# Editing a minibinder against a translation elongation factor-like protein

The target is a translation elongation factor-like protein from Velamenicoccus archaeovorus, or possibly one domain of it.

Target sequence: MAEKEIGVISHYFGKVSVGIIALNDTLKAGETIHIKGAHDDFMQKVESMQIEHADVKEAKKGDAVGIKVAHPVHEHDKVYKIIA

Starting binder sequence: LERIIRVFRRFAKNNKKLLYALMQFNWVLKEGEEVLKKKRVKKIEEIKERMTKFMESLADKLEAGGDQEKVVEIVLGGDDPDVDEYLALANKNQ

Backbone model:
Amino acid sequence: MAEKEIGVISHYFGKVSVGIIALNDTLKAGETIHIKGAHDDFMQKVESMQIEHADVKEAKKGDAVGIKVAHPVHEHDKVYKIIA
Amino acid sequence: LERIIRVFRRFAKNNKKLLYALMQFNWVLKEGEEVLKKKRVKKIEEIKERMTKFMESLADKLEAGGDQEKVVEIVLGGDDPDVDEYLALANKNQ
């Protein structure tokens, strides 16, 4: 199972369980991501994404995208996309 | 809501934390709006209006040259009873 780094966690909203990803590559709804850092290591499917004030199904390099996360995350956690 | 978005985006160009503040507000609103699509819950509507008016007042402070880091702290770091109650009601009425 191959992974490609697509960004880093830049902020976490604990009250709504949302992690903000500063993307370096494309991310689409339905893809599986691996969030990994000093204290975090888990995989999850991306179901809903938001950029600024709008729900989106695709986010691109340079976007700050908000995603519901299954577990708390921390700034600087790396985000990988599962390839095949 | 359009003014809040426009003002926060404008100032976020030089202070990325204001973008995060806007994103948090939109996610909070989304939680209650999902309930309101299905049924009318008057208390959720009342708190939504109050939270929106508060955010408008913060936008006013930004346009007047106010302390951006204070606005960030209020939105991202603050204990806001309205936000807490709004989210609790949204969860209860799922």

All structures and outcomes here are computed predictions, and none comes from an experiment.

(1) The first variant combines Tyr20His and Gln24Glu in the binder's second helix, and is predicted to destabilize the complex relative to its parent, the starting design. Binder Tyr20 lies against target His11, Phe13 and Ile20 and forms a hydrogen bond with target Ser10. The shorter histidine keeps His11 and Phe13 but loses the others, while binder Glu24 rests on target Phe13 as the glutamine does. The loss of the tyrosine's reach is the likelier cause, although the edits are not tested separately. Neither is kept.

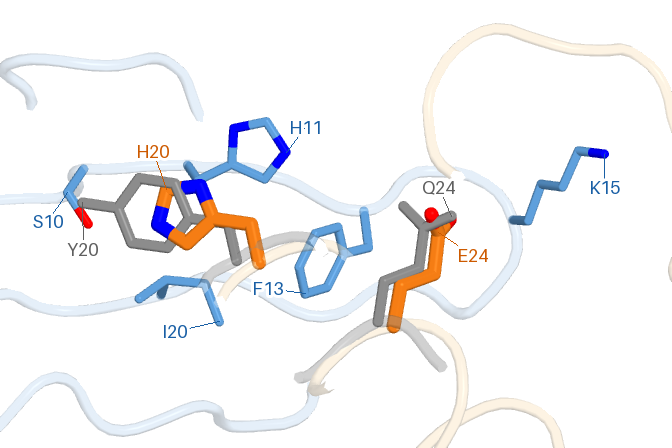
Tyr20His and Gln24Glu, with old side chains in gray, new ones in orange, and target Ser10, His11, Phe13, Lys15 and Ile20 in blue. Throughout, dashed lines are the polar contacts of just the one model drawn; the text follows the consensus of the predictions, so the two can differ.

(2) Gln24Phe, made alone, is predicted to stabilize the complex. The new ring keeps the contact with target Phe13 and adds target Lys15. Nearby, binder Trp27 gains target Val16, and binder Met23 loses target Val65. An aromatic ring probably suits this spot better than a polar amide because it can cover both another ring and the hydrocarbon stem of a lysine. This variant becomes the parent.

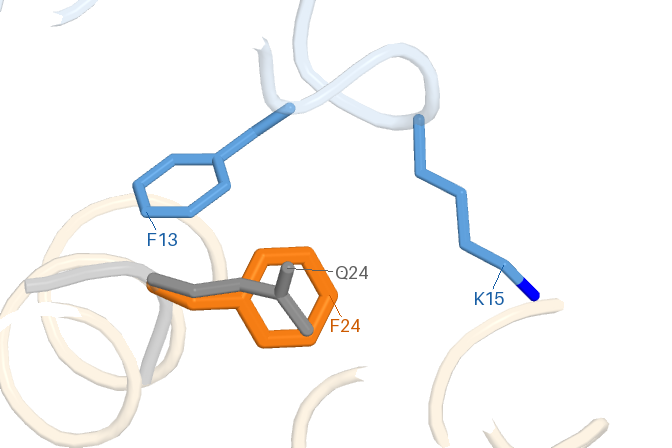
Gln24Phe beside target Phe13 and Lys15.

(3) Together, Phe24Ile and Glu31Asp in helix 2 are predicted to be very harmful. Isoleucine still meets target Phe13 but trades target Lys15 for Val18. Its neighbors rearrange: binder Tyr20 and Met23 gain other contacts but both leave target Phe13, and the hydrogen bond to target Ser10 disappears. Binder Asp31 preserves the salt bridge to target Lys68, though with a shorter side chain. Either the disturbed packing or that shorter reach could be responsible, and the parent stays.

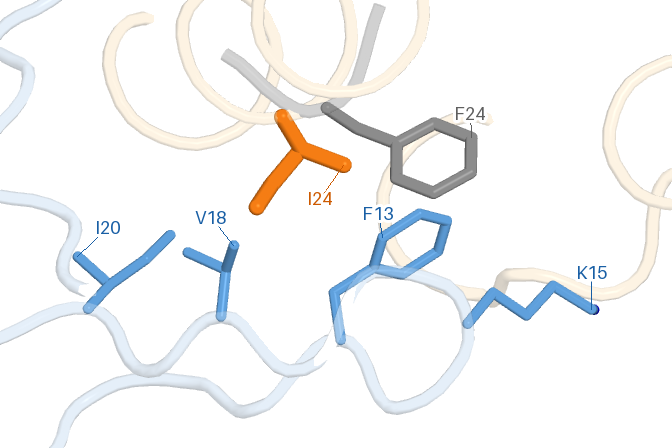
Phe24Ile with target Phe13, Lys15, Val18 and Ile20.

(4) Val28Arg and Lys30Leu, also in helix 2, are predicted to destabilize the complex severely. In the parent, binder Val28 only grazes target Val16, and binder Lys30 forms a salt bridge with target Asp55. The variant cannot be placed reliably on the target, so there are no new contacts to interpret. Leucine cannot form that salt bridge, and a long, charged arginine may fit poorly in place of valine, but both explanations are conjecture. The edits are dropped.

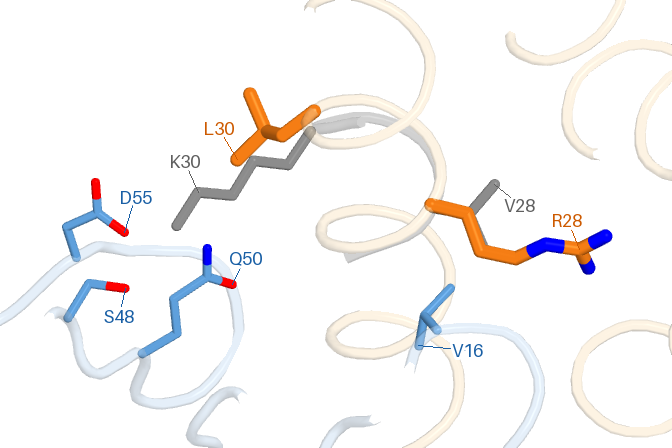
Val28Arg and Lys30Leu with target Val16, Ser48, Gln50 and Asp55.

(5) The single edit Met23Gln is predicted to be harmful. From helix 2, the methionine reaches target Phe13, Ile20 and Glu52. Glutamine loses Ile20, and binder Leu19 also comes away from target Glu52. Since the two side chains are similar in length, the cost probably comes from putting a polar amide on a largely nonpolar patch. The binder keeps Met23.

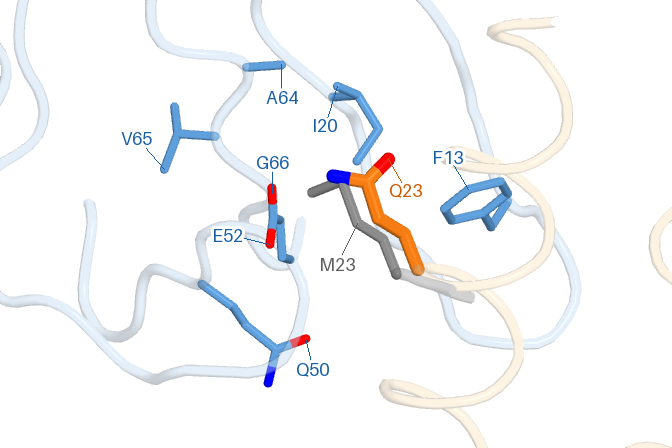
Met23Gln among target residues including Phe13, Ile20, Glu52 and Val65.

(6) This variant pairs Phe24Trp with Trp27Gln in helix 2 and is predicted to destabilize the complex. Binder Trp27 spreads across target Val16, Val18, Ser48, Gln50, Gly66, Ile67 and Lys68, mostly strand residues. Glutamine hydrogen-bonds to Gln50 but packs only against the valines. Binder Trp24 keeps target Phe13 and Lys15 and adds Val16, and binder Asp79 gains a salt bridge to that lysine. These gains apparently cannot make up for the ring lost at position 27, though Trp24 may carry its own cost. The parent is unchanged.

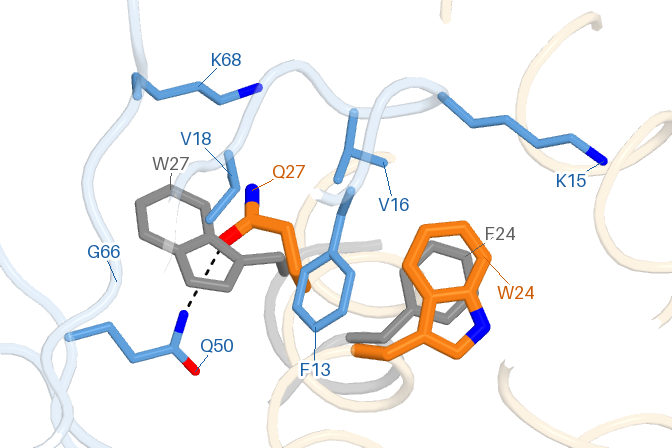
Phe24Trp and Trp27Gln with target Phe13, Lys15, Val16, Val18, Gln50, Gly66 and Lys68.

(7) Arg9Lys in helix 1 and Leu22Phe in helix 2 are jointly predicted to be helpful. Binder Leu22 has no lasting contact with the target, whereas phenylalanine lies against the target loop residues Glu52 and His53. Binder Lys9 preserves the arginine's salt bridge to target Glu52 and also touches His53, while binder Leu19 loses Glu52. Fuller coverage of this loop plausibly explains the gain, which cannot be assigned to one edit. Both pass into the new parent.

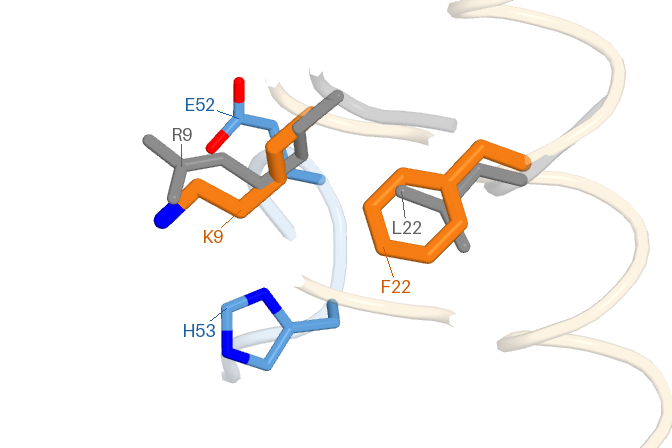
Arg9Lys and Leu22Phe beside target Glu52 and His53.

(8) With Lys9Arg and Phe22Gln, the next variant is predicted to destabilize the complex. The restored arginine still pairs with target Glu52 but lacks the lysine's packing, and glutamine only brushes the loop that the phenylalanine covers. Binder Asn26 gains a hydrogen bond to the backbone of target Glu52, evidently without compensating. The result suggests that this loop rewards packing as well as polar bonds. The parent retains Lys9 and Phe22.

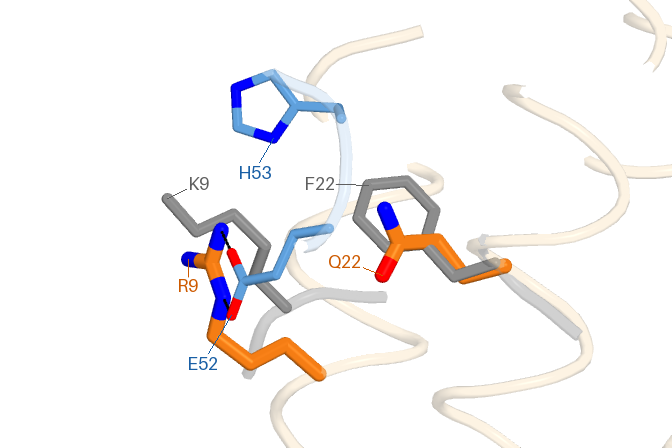
Lys9Arg and Phe22Gln beside target Glu52 and His53.

(9) Arg3His in helix 1, combined with Asn91Arg in helix 5, is predicted to stabilize the complex. Binder position 3 makes no steady contact with the target before or after. Nor does binder Asn91, but the longer arginine forms a hydrogen bond with the backbone of target Lys15. That bond is the visible candidate for the gain, although an indirect effect of the histidine cannot be excluded. Both edits are carried forward.

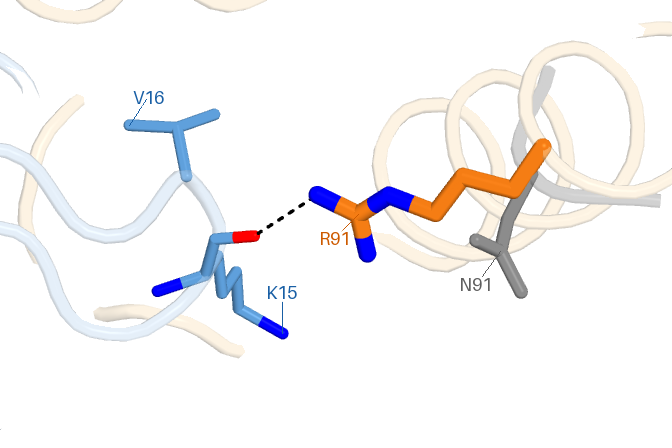
Asn91Arg with target Lys15 and Val16.

(10) Leu1Met, at the binder's amino terminus, and Phe22Trp are predicted to be helpful as a pair. Neither terminal residue engages the target consistently. Tryptophan covers target Glu52 and His53, as phenylalanine does, while binder Asn26 gains a hydrogen bond to the Glu52 backbone and binder Lys9 loses His53. The larger ring may seat the helix better against the loop, but its effect is not isolated here. This variant takes over as the parent.

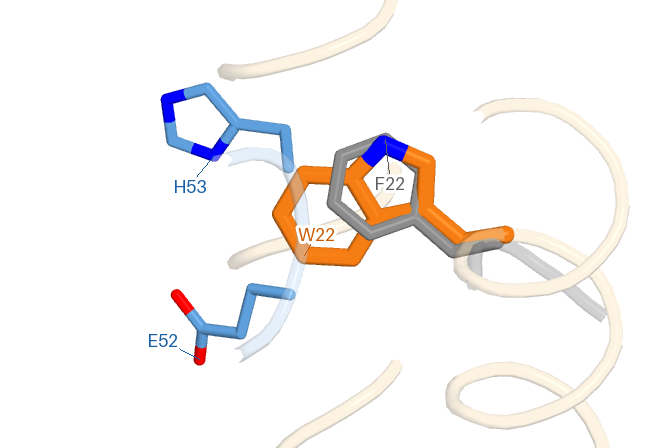
Phe22Trp beside target Glu52 and His53.

(11) On its own, Trp22Lys is predicted to destabilize the complex greatly. The ring's packing against target Glu52 and His53 gives way to a glancing contact with His53, and binder Asn26 also loses that histidine. One might expect lysine to pair with the nearby glutamate, but no such salt bridge appears. A broad side chain seems to matter more here than a complementary charge, and the binder keeps Trp22.

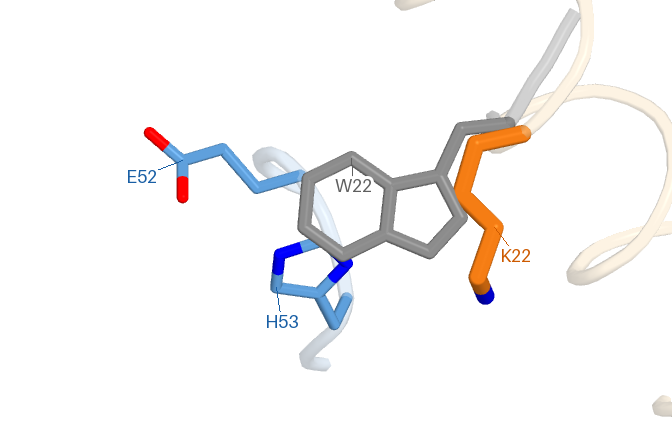
Trp22Lys beside target Glu52 and His53.

(12) The combination of Glu31Asp in helix 2 and Leu87Val in helix 5 is predicted to be very harmful. Binder Leu87 rests against target Lys15 and Val16, which the shorter valine scarcely reaches. Binder Asp31 again holds the salt bridge to target Lys68, and binder Trp27 loses target Ser48. Lost packing at position 87 is the more obvious explanation. However, Glu31Asp also appears in variant 3, so its surviving salt bridge does not show it to be harmless. Neither edit is adopted.

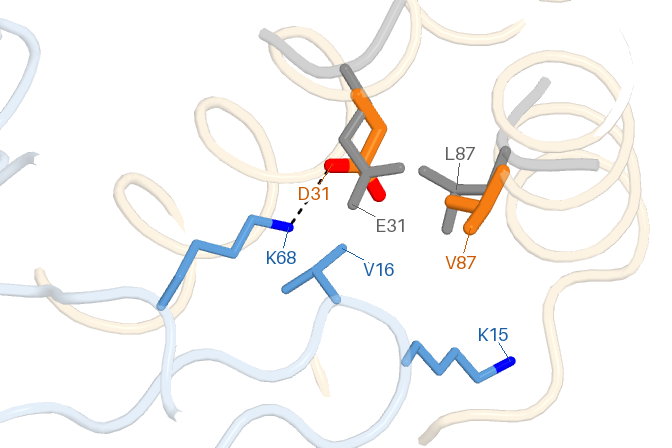
Glu31Asp and Leu87Val with target Lys15, Val16 and Lys68.

(13) Trp22Thr, another single edit, is predicted to destabilize the complex sharply. Threonine makes no persistent contact where tryptophan covers target Glu52 and His53, and binder Trp27 loses target Ile67. The small side chain probably cannot span the gap, and its branching near the backbone is generally unfavorable in a helix. Like variant 11, this isolates the value of the tryptophan, which remains in the parent.

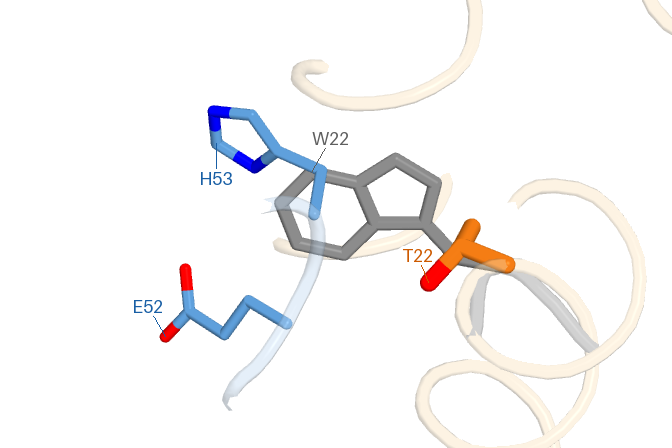
Trp22Thr beside target Glu52 and His53.

(14) The adjacent edits Trp22Phe and Met23Pro are predicted to be strongly harmful. Phenylalanine still covers target Glu52 and His53, while proline keeps target Ile20 and Glu52 but loses Phe13. Binder Asn26 gives up its hold on the target loop for Gln50, and binder Leu76 picks up target His11, which hints at a shifted interface. Proline lacks the backbone amide hydrogen that a helix uses, so it may distort helix 2. It is the likelier culprit, given that earlier parents carry Phe22. Both edits are discarded.

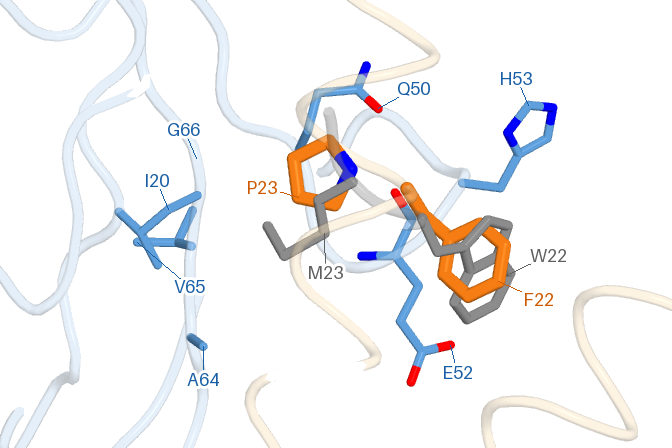
Trp22Phe and Met23Pro among target residues including Ile20, Gln50, Glu52 and His53.

(15) Ile5Leu in helix 1 and Asp79Asn in a binder loop are predicted to destabilize the complex. Leucine touches target His53 as isoleucine does, and asparagine loses the aspartate's marginal contact with target Lys15. Elsewhere, binder Asn26 loses its hydrogen bond to the target backbone, and binder Leu76 leaves target Phe13. Removing a negative charge near a lysine may contribute, but the contacts at the edited positions do not clearly explain the result. The parent stands.

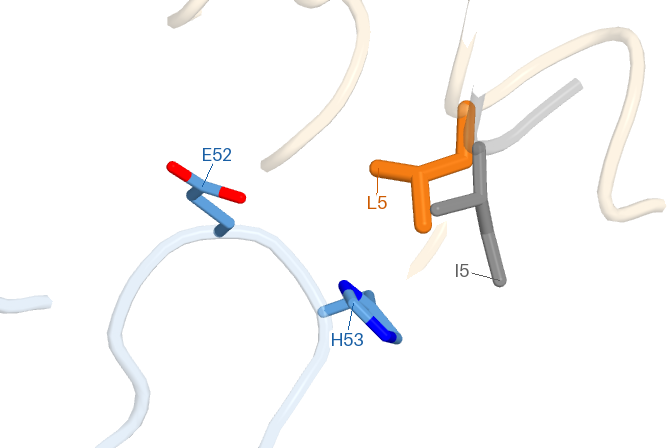
Ile5Leu with target Glu52 and His53.

(16) Lys9Asp, made along with Leu87Val, is predicted to be severely harmful. The salt bridge to target Glu52 is replaced by neighboring negative charges, although the aspartate does hydrogen-bond to target His53. Valine again falls almost out of reach of target Lys15 and Val16. In addition, binder Arg91 loses its hydrogen bond and sits near the like-charged target Lys68. Repulsion and lost packing probably both contribute, and neither edit is kept.

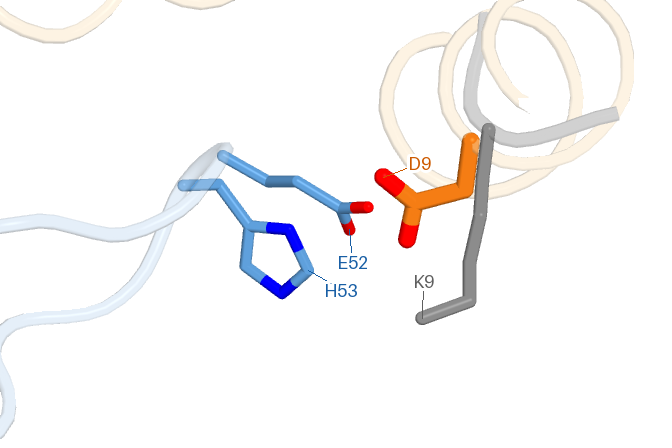
Lys9Asp beside target Glu52 and His53.

The best design overall is variant 10, which differs from the start by Leu1Met, Arg3His, Arg9Lys, Leu22Trp, Gln24Phe and Asn91Arg. Together these edits are predicted to stabilize the complex greatly, and the interface is modelled with confidence.

Final binder sequence: MEHIIRVFKRFAKNNKKLLYAWMFFNWVLKEGEEVLKKKRVKKIEEIKERMTKFMESLADKLEAGGDQEKVVEIVLGGDDPDVDEYLALARKNQ

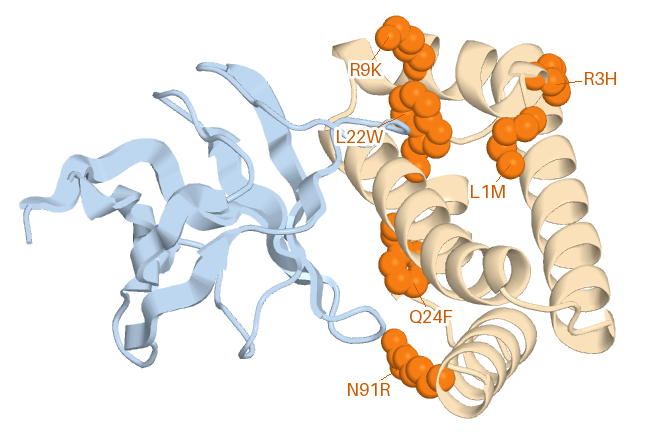
The whole final complex, with the target in pale blue, the binder in pale orange, and side chains that differ from the start as orange spheres.

The predictions favor a binder that lays large aromatic and nonpolar side chains from helix 2 across the target's strands and adjoining loops. The firmest evidence comes from single edits, which support tryptophan at binder position 22 against target Glu52 and His53, methionine at 23 against target Phe13 and Ile20, and phenylalanine at 24 against target Phe13 and Lys15. Paired edits also suggest keeping binder Tyr20, which reaches target Ser10, and binder Trp27, which covers the surface around target Val18 and Gly66.

Around this center, the favored design matches charges, pairing binder Lys9, Lys30, Glu31 and Asp84 with target Glu52, Asp55, Lys68 and Lys15, respectively. Binder Asn26 and Arg91 hydrogen-bond to the target backbone, and binder Leu87 is long enough to rest on target Lys15 and Val16. The individual worth of these residues is less certain, because none is edited alone.

The predictions disfavor replacing the central packing residues with small, polar or charged ones. With less certainty, they also argue against proline within helix 2, a negative charge facing target Glu52, and shorter side chains at binder positions 31 and 87, even when the substitution looks conservative.